A lone tyrosine, on a loop between two strands, was the landmark of the site we will look at. Around it, strands, helices and loops offered a mix of greasy and charged side chains. The target was a DUF2513 domain-containing protein from Campylobacterales, and its partner was a helical minibinder of 80 residues.

The target sequence: MKRDLDLIREIMLVLEDEMEYGKNFTSDKLFEIMQNKTLSLAKLTYHIGLLVEGNFIRAKELKTYSDGSIFTINTITSEGQDFLDTIRQKDTWEIVKENAVKIGGFTLPLIVELGKDYLKKQIGLIGL

The starting binder: MSRYERIRERAEEFVRELAEESEDPELKEFLEEALVEIMEYIEEEMEKDPEIDEEDLYELARSYLRTMKYLFLEAAEEAQ

Predicted structure:
């Protein structure tokens, strides 16, 4: 299953909007909010797993007998907040995504670094 | 009534709610089996941590049951 950068961004934006401090947020609720014609539960669950592995969110995983997983998400990490700060603006996201594709590969940390570099350029810090 | 029995009763009601959204009798039976699975897990968690919050366990049961419904429906679509 291929990494879907737009889905990763949308997951994080929904979590930012829906999560409350000190309360858990479950992956089935996320699916209810996000489901559409092309999103499967398997695809969503895979990308939640990538976000946990990347330390963008903290969650407890319950594996089912039928090879599904349920995530109980409890925190967006500081790394996840950095990601959100970088990609919240759609114009920034499109530029970062285009640059990541041009170099033939990407990781979530690389996406954050590209976004930080772009934002610094926009406010003139790189020119100093 | 024990915490376990309260959670089980609420989860049983949720199974009925989920099953009413579909006319497929196999879904209800599938969810009843899923209920057994999650209640066994919850019982184990309560033994490990007697102070664990009852509402957190109920939310886990709801999440598990709804996830299993989605898995059932996706499998049924792929079989068509």
């Amino acid at each position: 299953m291929k990494r879907d950068l737009d889905l990763i961004r949308e997951i994080m934006l929904v979590l930012e909007d829906e999560m409350e401090y000190g309360k858990n947020f479950t992956s089935d609720k996320l699916f209810e909010i996000m489901q559409n014609k092309t999103l499967s539960l398997a695809k969503l669950t895979y990308h939640i797993g990538l976000l946990v592995e990347g330390n963008f969110i903290r969650a407890k995983e319950l594996k089912t007998y039928s090879d599904g997983s349920i995530f109980t998400i409890n925190t967006i990490t500081s790394e996840g907040q950095d990601f959100l700060d970088t990609i919240r603006q759609k114009d920034t996201w499109e530029i970062v995504k285009e640059n990541a594709v041009k170099i033939g590969g990407f990781t979530l940390p690389l996406i954050v670094e590209l976004g930080k570099d772009y934002l610094k350029k926009q406010i003139g810090l790189i020119g100093l | 009534m024990s915490r376990y029995e309260r959670i089980r009763e609420r989860a049983e009601e949720f199974v009925r709610e989920l099953a009413e959204e579909s006319e497929d009798p196999e879904l209800k039976e599938f969810l009843e089996e899923a209920l057994v699975e999650i209640m066994e897990y919850i019982e184990e968690e309560m033994e490990k941590d007697p102070e664990i919050d009852e509402e957190d366990l109920y939310e886990l049961a709801r999440s598990y049951l709804r996830t299993m419904k989605y898995l059932f429906l996706e499998a049924a679509e792929e079989a068509q």

Every structure and binding outcome here came from a computer prediction, and none was measured. Each mutant was made from the best design so far, which I will call the parent, and compared with it.

We begin on the binder's third helix with Y64N, which replaced a tyrosine resting on the target's strand residues Thr64 and Ile70. The modelled interaction got weaker. The mutant could not be placed reliably, perhaps because a short amide covered those strands less well than a ring.

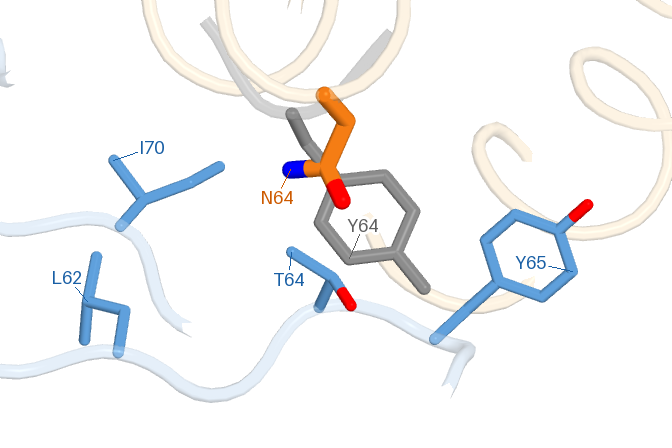
Y64N near target Leu62, Thr64, Tyr65 and Ile70, with the old side chain gray, the new one orange and target residues blue. Dashes in these pictures mark polar contacts in a single prediction; the text goes by what most predictions agree on, which may be fewer bonds.

Y64R exchanged the same ring, lying on target Thr64 and Ile70, for arginine. This mutant underperformed badly in silico. Its position was also uncertain, and a charge was probably unwelcome on that partly nonpolar surface.

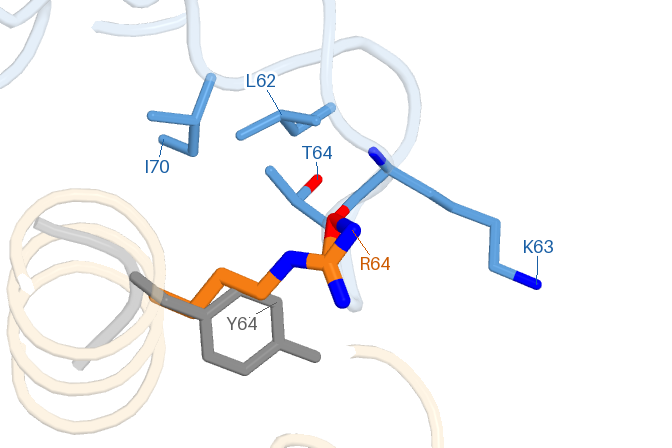
Y64R beside target Leu62, Lys63, Thr64 and Ile70.

Next door, S63N altered a serine that sat against target Thr26 and hydrogen-bonded to target Asp28. Predicted binding fell sharply. No dependable arrangement emerged, which suggested that asparagine, although able to hydrogen-bond, was too large for the space.

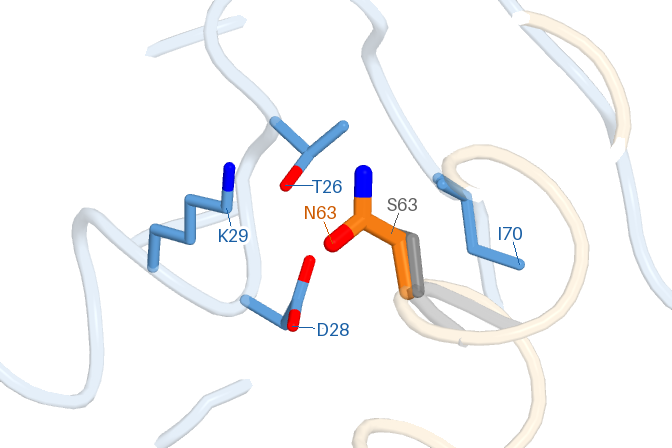
S63N laid onto the parent's pose, with target Thr26, Asp28, Lys29 and Ile70.

S63G removed that serine's side chain, and with it the hydroxyl facing target Thr26 and Asp28. The modelled interaction got much stronger. Glycine only grazed those residues and target Ile70. Binder Leu60 took over from Tyr64 and Thr67 in covering that isoleucine, and binder Met68 reached target Ser66. Room for the helix to settle apparently mattered more than the hydrogen bond. This mutant became the parent.

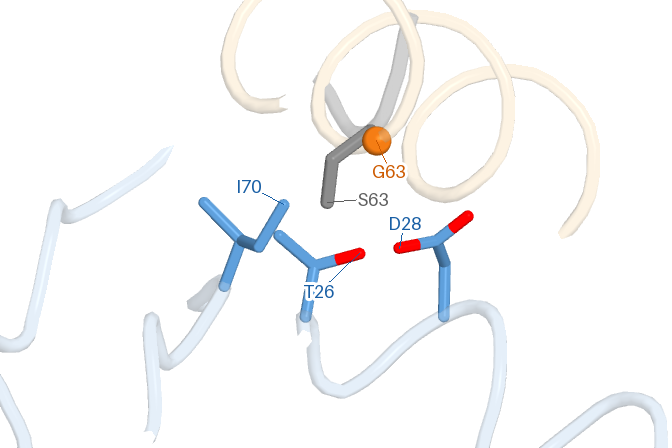
S63G facing target Thr26, Asp28 and Ile70.

D56K reversed the charge of an aspartate that just brushed target Asn24. The result was a far poorer predicted binder, with no trustworthy placement. So faint a contact hardly explained the loss, though repulsion from the site's lysines may have contributed.

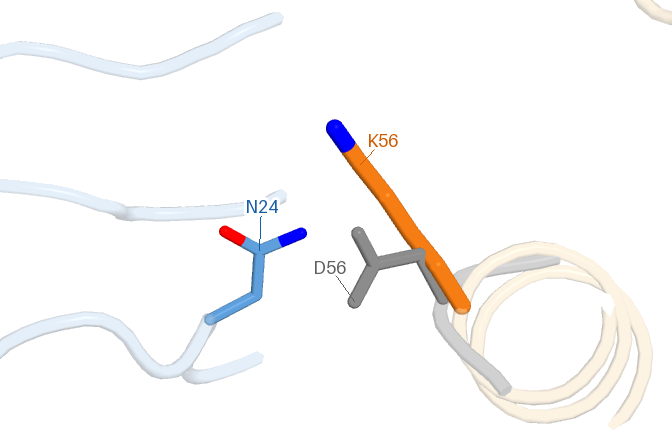
D56K next to target Asn24.

D56G took the same aspartate, near target Asn24, down to glycine. It was predicted to diminish binding. Glycine made no lasting contact, and binder Leu60 slipped off target Leu62. Both substitutions removed a possibly useful negative charge, and glycine may also have loosened the helix here.

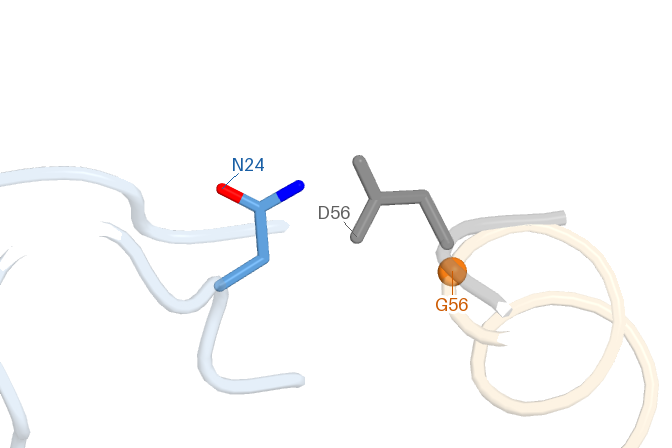
D56G next to target Asn24.

Toward the far end of the helix, E74T replaced a glutamate hydrogen-bonded to the backbone of target Leu41. The modelled interaction weakened greatly. Threonine held no steady contact, probably for lack of reach. Binder Asp56 and Tyr70 gained packing on target Asn24 and Leu41 respectively, but binder Leu60 left target Leu62 and binder Met68 left target Ser66.

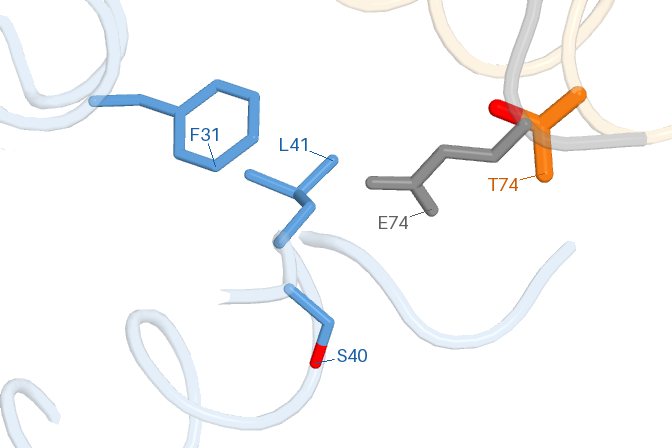
E74T with target Phe31, Ser40 and Leu41.

Y70L changed a tyrosine that leaned on Phe31, in a target helix. The mutant underperformed in silico. Leucine touched target Phe31 and Leu41, yet binder Leu60, Arg66 and Met68 lost their respective holds on target Leu62, Glu32 and Ser66. Fitting the smaller side chain may have drawn the helix away from other partners.

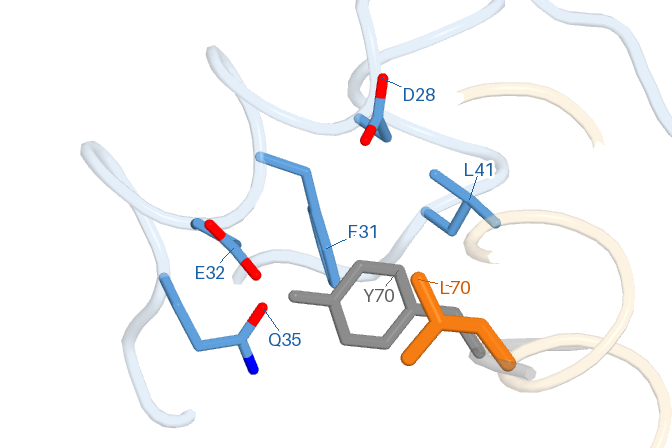
Y70L among target Phe31, Glu32, Gln35 and Leu41.

With L60Y, tyrosine replaced the leucine lying across target Leu62 and Ile70. Predicted binding dropped steeply. The complex had no convincing geometry, plausibly because the longer, rigid side chain overfilled a snug hydrophobic contact.

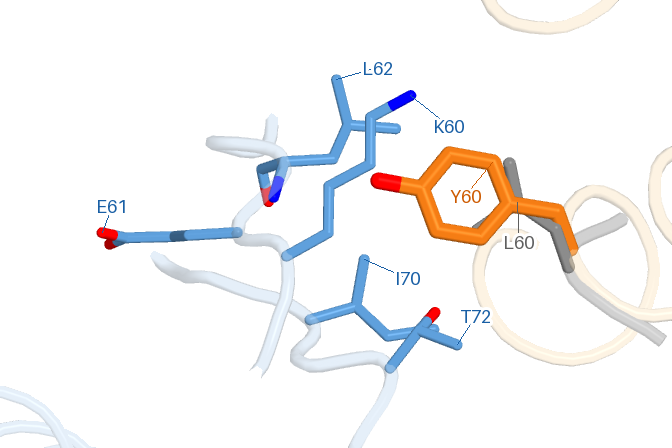
L60Y against target Lys60, Leu62, Ile70 and Thr72.

L71F enlarged the leucine that met target Leu41. This made a poorer predicted binder. Phenylalanine kept that contact and added target Thr64 and Gly68, while binder Tyr70 also reached target Leu41. These gains left the decline unexplained.

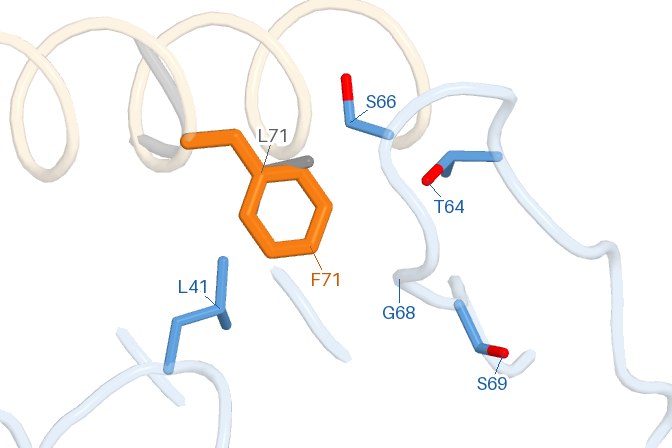
L71F near target Leu41, Thr64 and Gly68.

T67F replaced a threonine that skimmed target Asp28, Leu41, Thr64, Ser69 and Ile70. The modelled interaction became much weaker, and the binder found no clear position. Those light contacts probably outlined a confined space with no room for a ring.

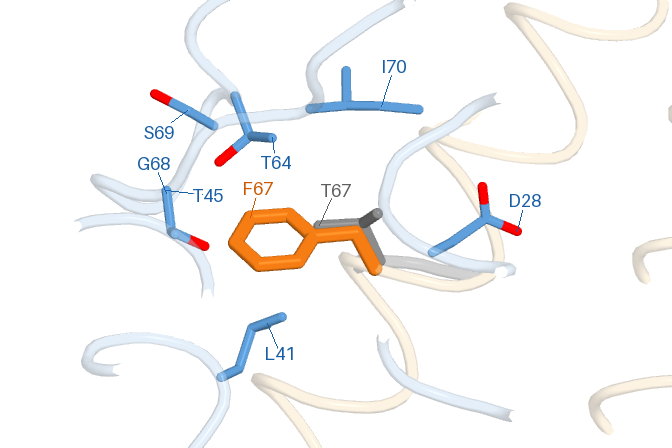
T67F overlaid on the parent's pose, with target Asp28, Leu41, Thr64, Ser69 and Ile70.

E74K put a positive charge in place of the glutamate bonded to the backbone of target Leu41. It underperformed by a wide margin in silico. Lysine found no stable partner and the binder shifted, separating its Leu60, Tyr64 and Arg66 from target Leu62, Thr64 and Asp28 respectively. Together with the threonine result, this suggested a need for a long hydrogen-bond acceptor.

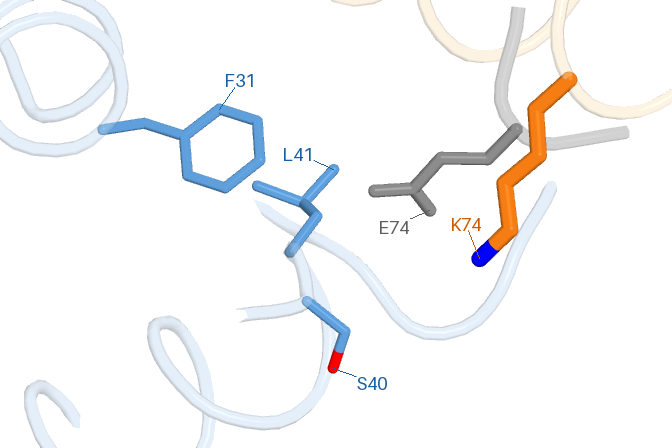
E74K with target Phe31, Ser40 and Leu41.

M68Y swapped out the methionine nestled against target Thr64 and Ser66. It was predicted to diminish binding greatly. The new ring lay on target Thr64 and Tyr65, our landmark. Binder Tyr64 regained target Ile70 and hydrogen-bonded to the backbone of target Lys63, but binder Glu37 lost target Tyr65 and binder Leu60 lost target Ile70. A bulky ring at this loop seemed to disturb the surrounding fit.

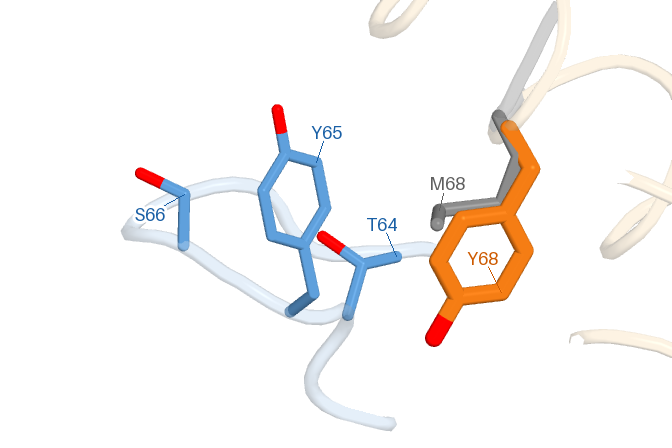
M68Y beside target Thr64, Tyr65 and Ser66.

R66N replaced an arginine that lay along target Asp28 and Glu32 and formed a salt bridge with the aspartate. The mutant outperformed its parent in silico. Asparagine stayed against the aspartate and hydrogen-bonded to both acids. A compact donor may have served them at less cost in flexibility than a long arginine. The new parent carried S63G+R66N.

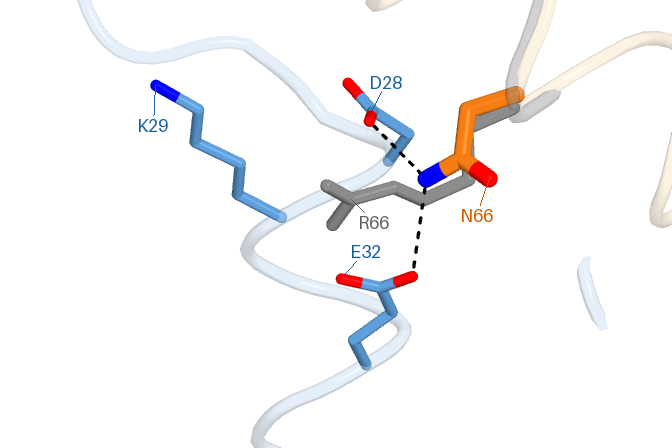
R66N facing target Asp28, Lys29 and Glu32.

Y70V changed a tyrosine that now touched target Phe31 and Glu32 and hydrogen-bonded to the latter. The modelled interaction got weaker. Valine, like leucine before it, met target Phe31 and Leu41, while binder Glu74 lost its bond to the target backbone. Neither aliphatic residue seemed able to replace tyrosine's ring and polar tip.

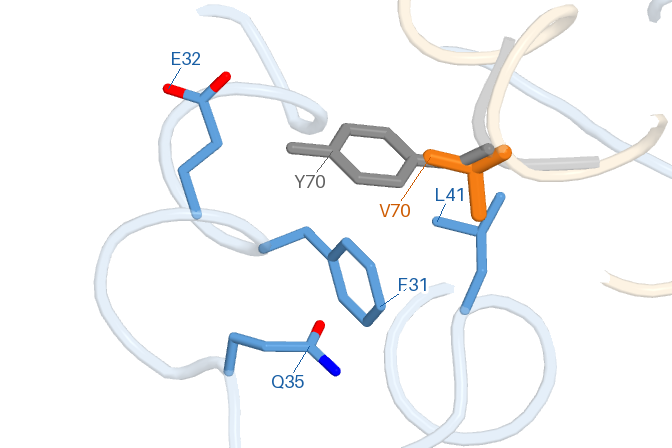
Y70V among target Phe31, Glu32, Gln35 and Leu41.

M68E put glutamate where methionine rested on target Thr64 and Ser66. It was predicted to boost binding. Glutamate hydrogen-bonded to both of those side chains and to the backbone of target Tyr65 and Ser66, while lying against target Thr64 and Tyr65. On the binder's second helix, Phe30 gained contact with target Tyr65 and Ser66, and Glu33 with that same tyrosine. A carboxylate probably satisfied the loop's donors as neither methionine nor tyrosine could. This mutation was kept.

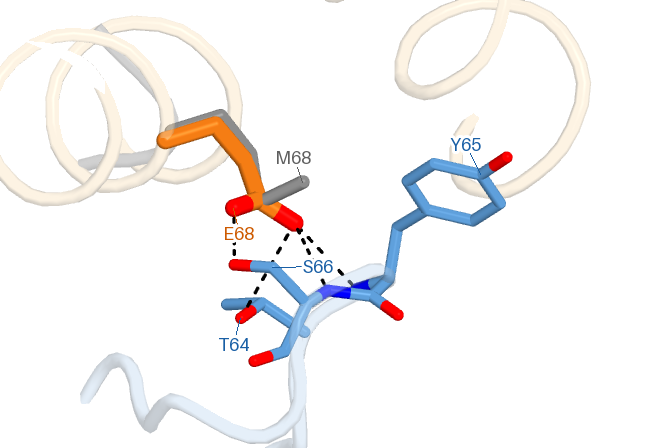
M68E beside target Thr64, Tyr65 and Ser66.

The best design overall was therefore S63G+R66N+M68E, a far better predicted binder than the starting design, with a confidently modelled interface.

Its sequence: MSRYERIRERAEEFVRELAEESEDPELKEFLEEALVEIMEYIEEEMEKDPEIDEEDLYELARGYLNTEKYLFLEAAEEAQ

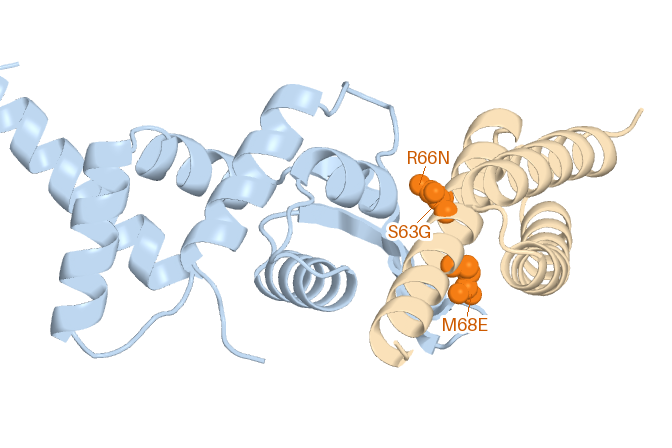
The whole final complex, with the target pale blue, the binder pale orange and side chains that differ from the start as orange spheres.

So what did this target want? The predictions favored a third helix that brought Leu60 and Tyr64 to the target's strands, and Tyr70 and Leu71 to target Phe31 and Leu41. They favored glycine at binder position 63, a compact donor at 66 for the target's acids, and glutamates at 68 and 74 to bond with its backbone, with aspartate retained at 56. In the final model, the binder's second helix also cradled target Tyr65, and binder Glu45, Glu59 and Arg62 formed salt bridges with target Lys60, Lys29 and Asp28, although no mutant tested those binder residues.

The predictions disfavored aromatic replacements at binder positions 60, 67, 68 and 71, extra bulk at 63, and giving up the tyrosines at 64 and 70 or the acids at 56 and 74. Above all, they favored a helix with room to lie close and polar groups that met specific partners.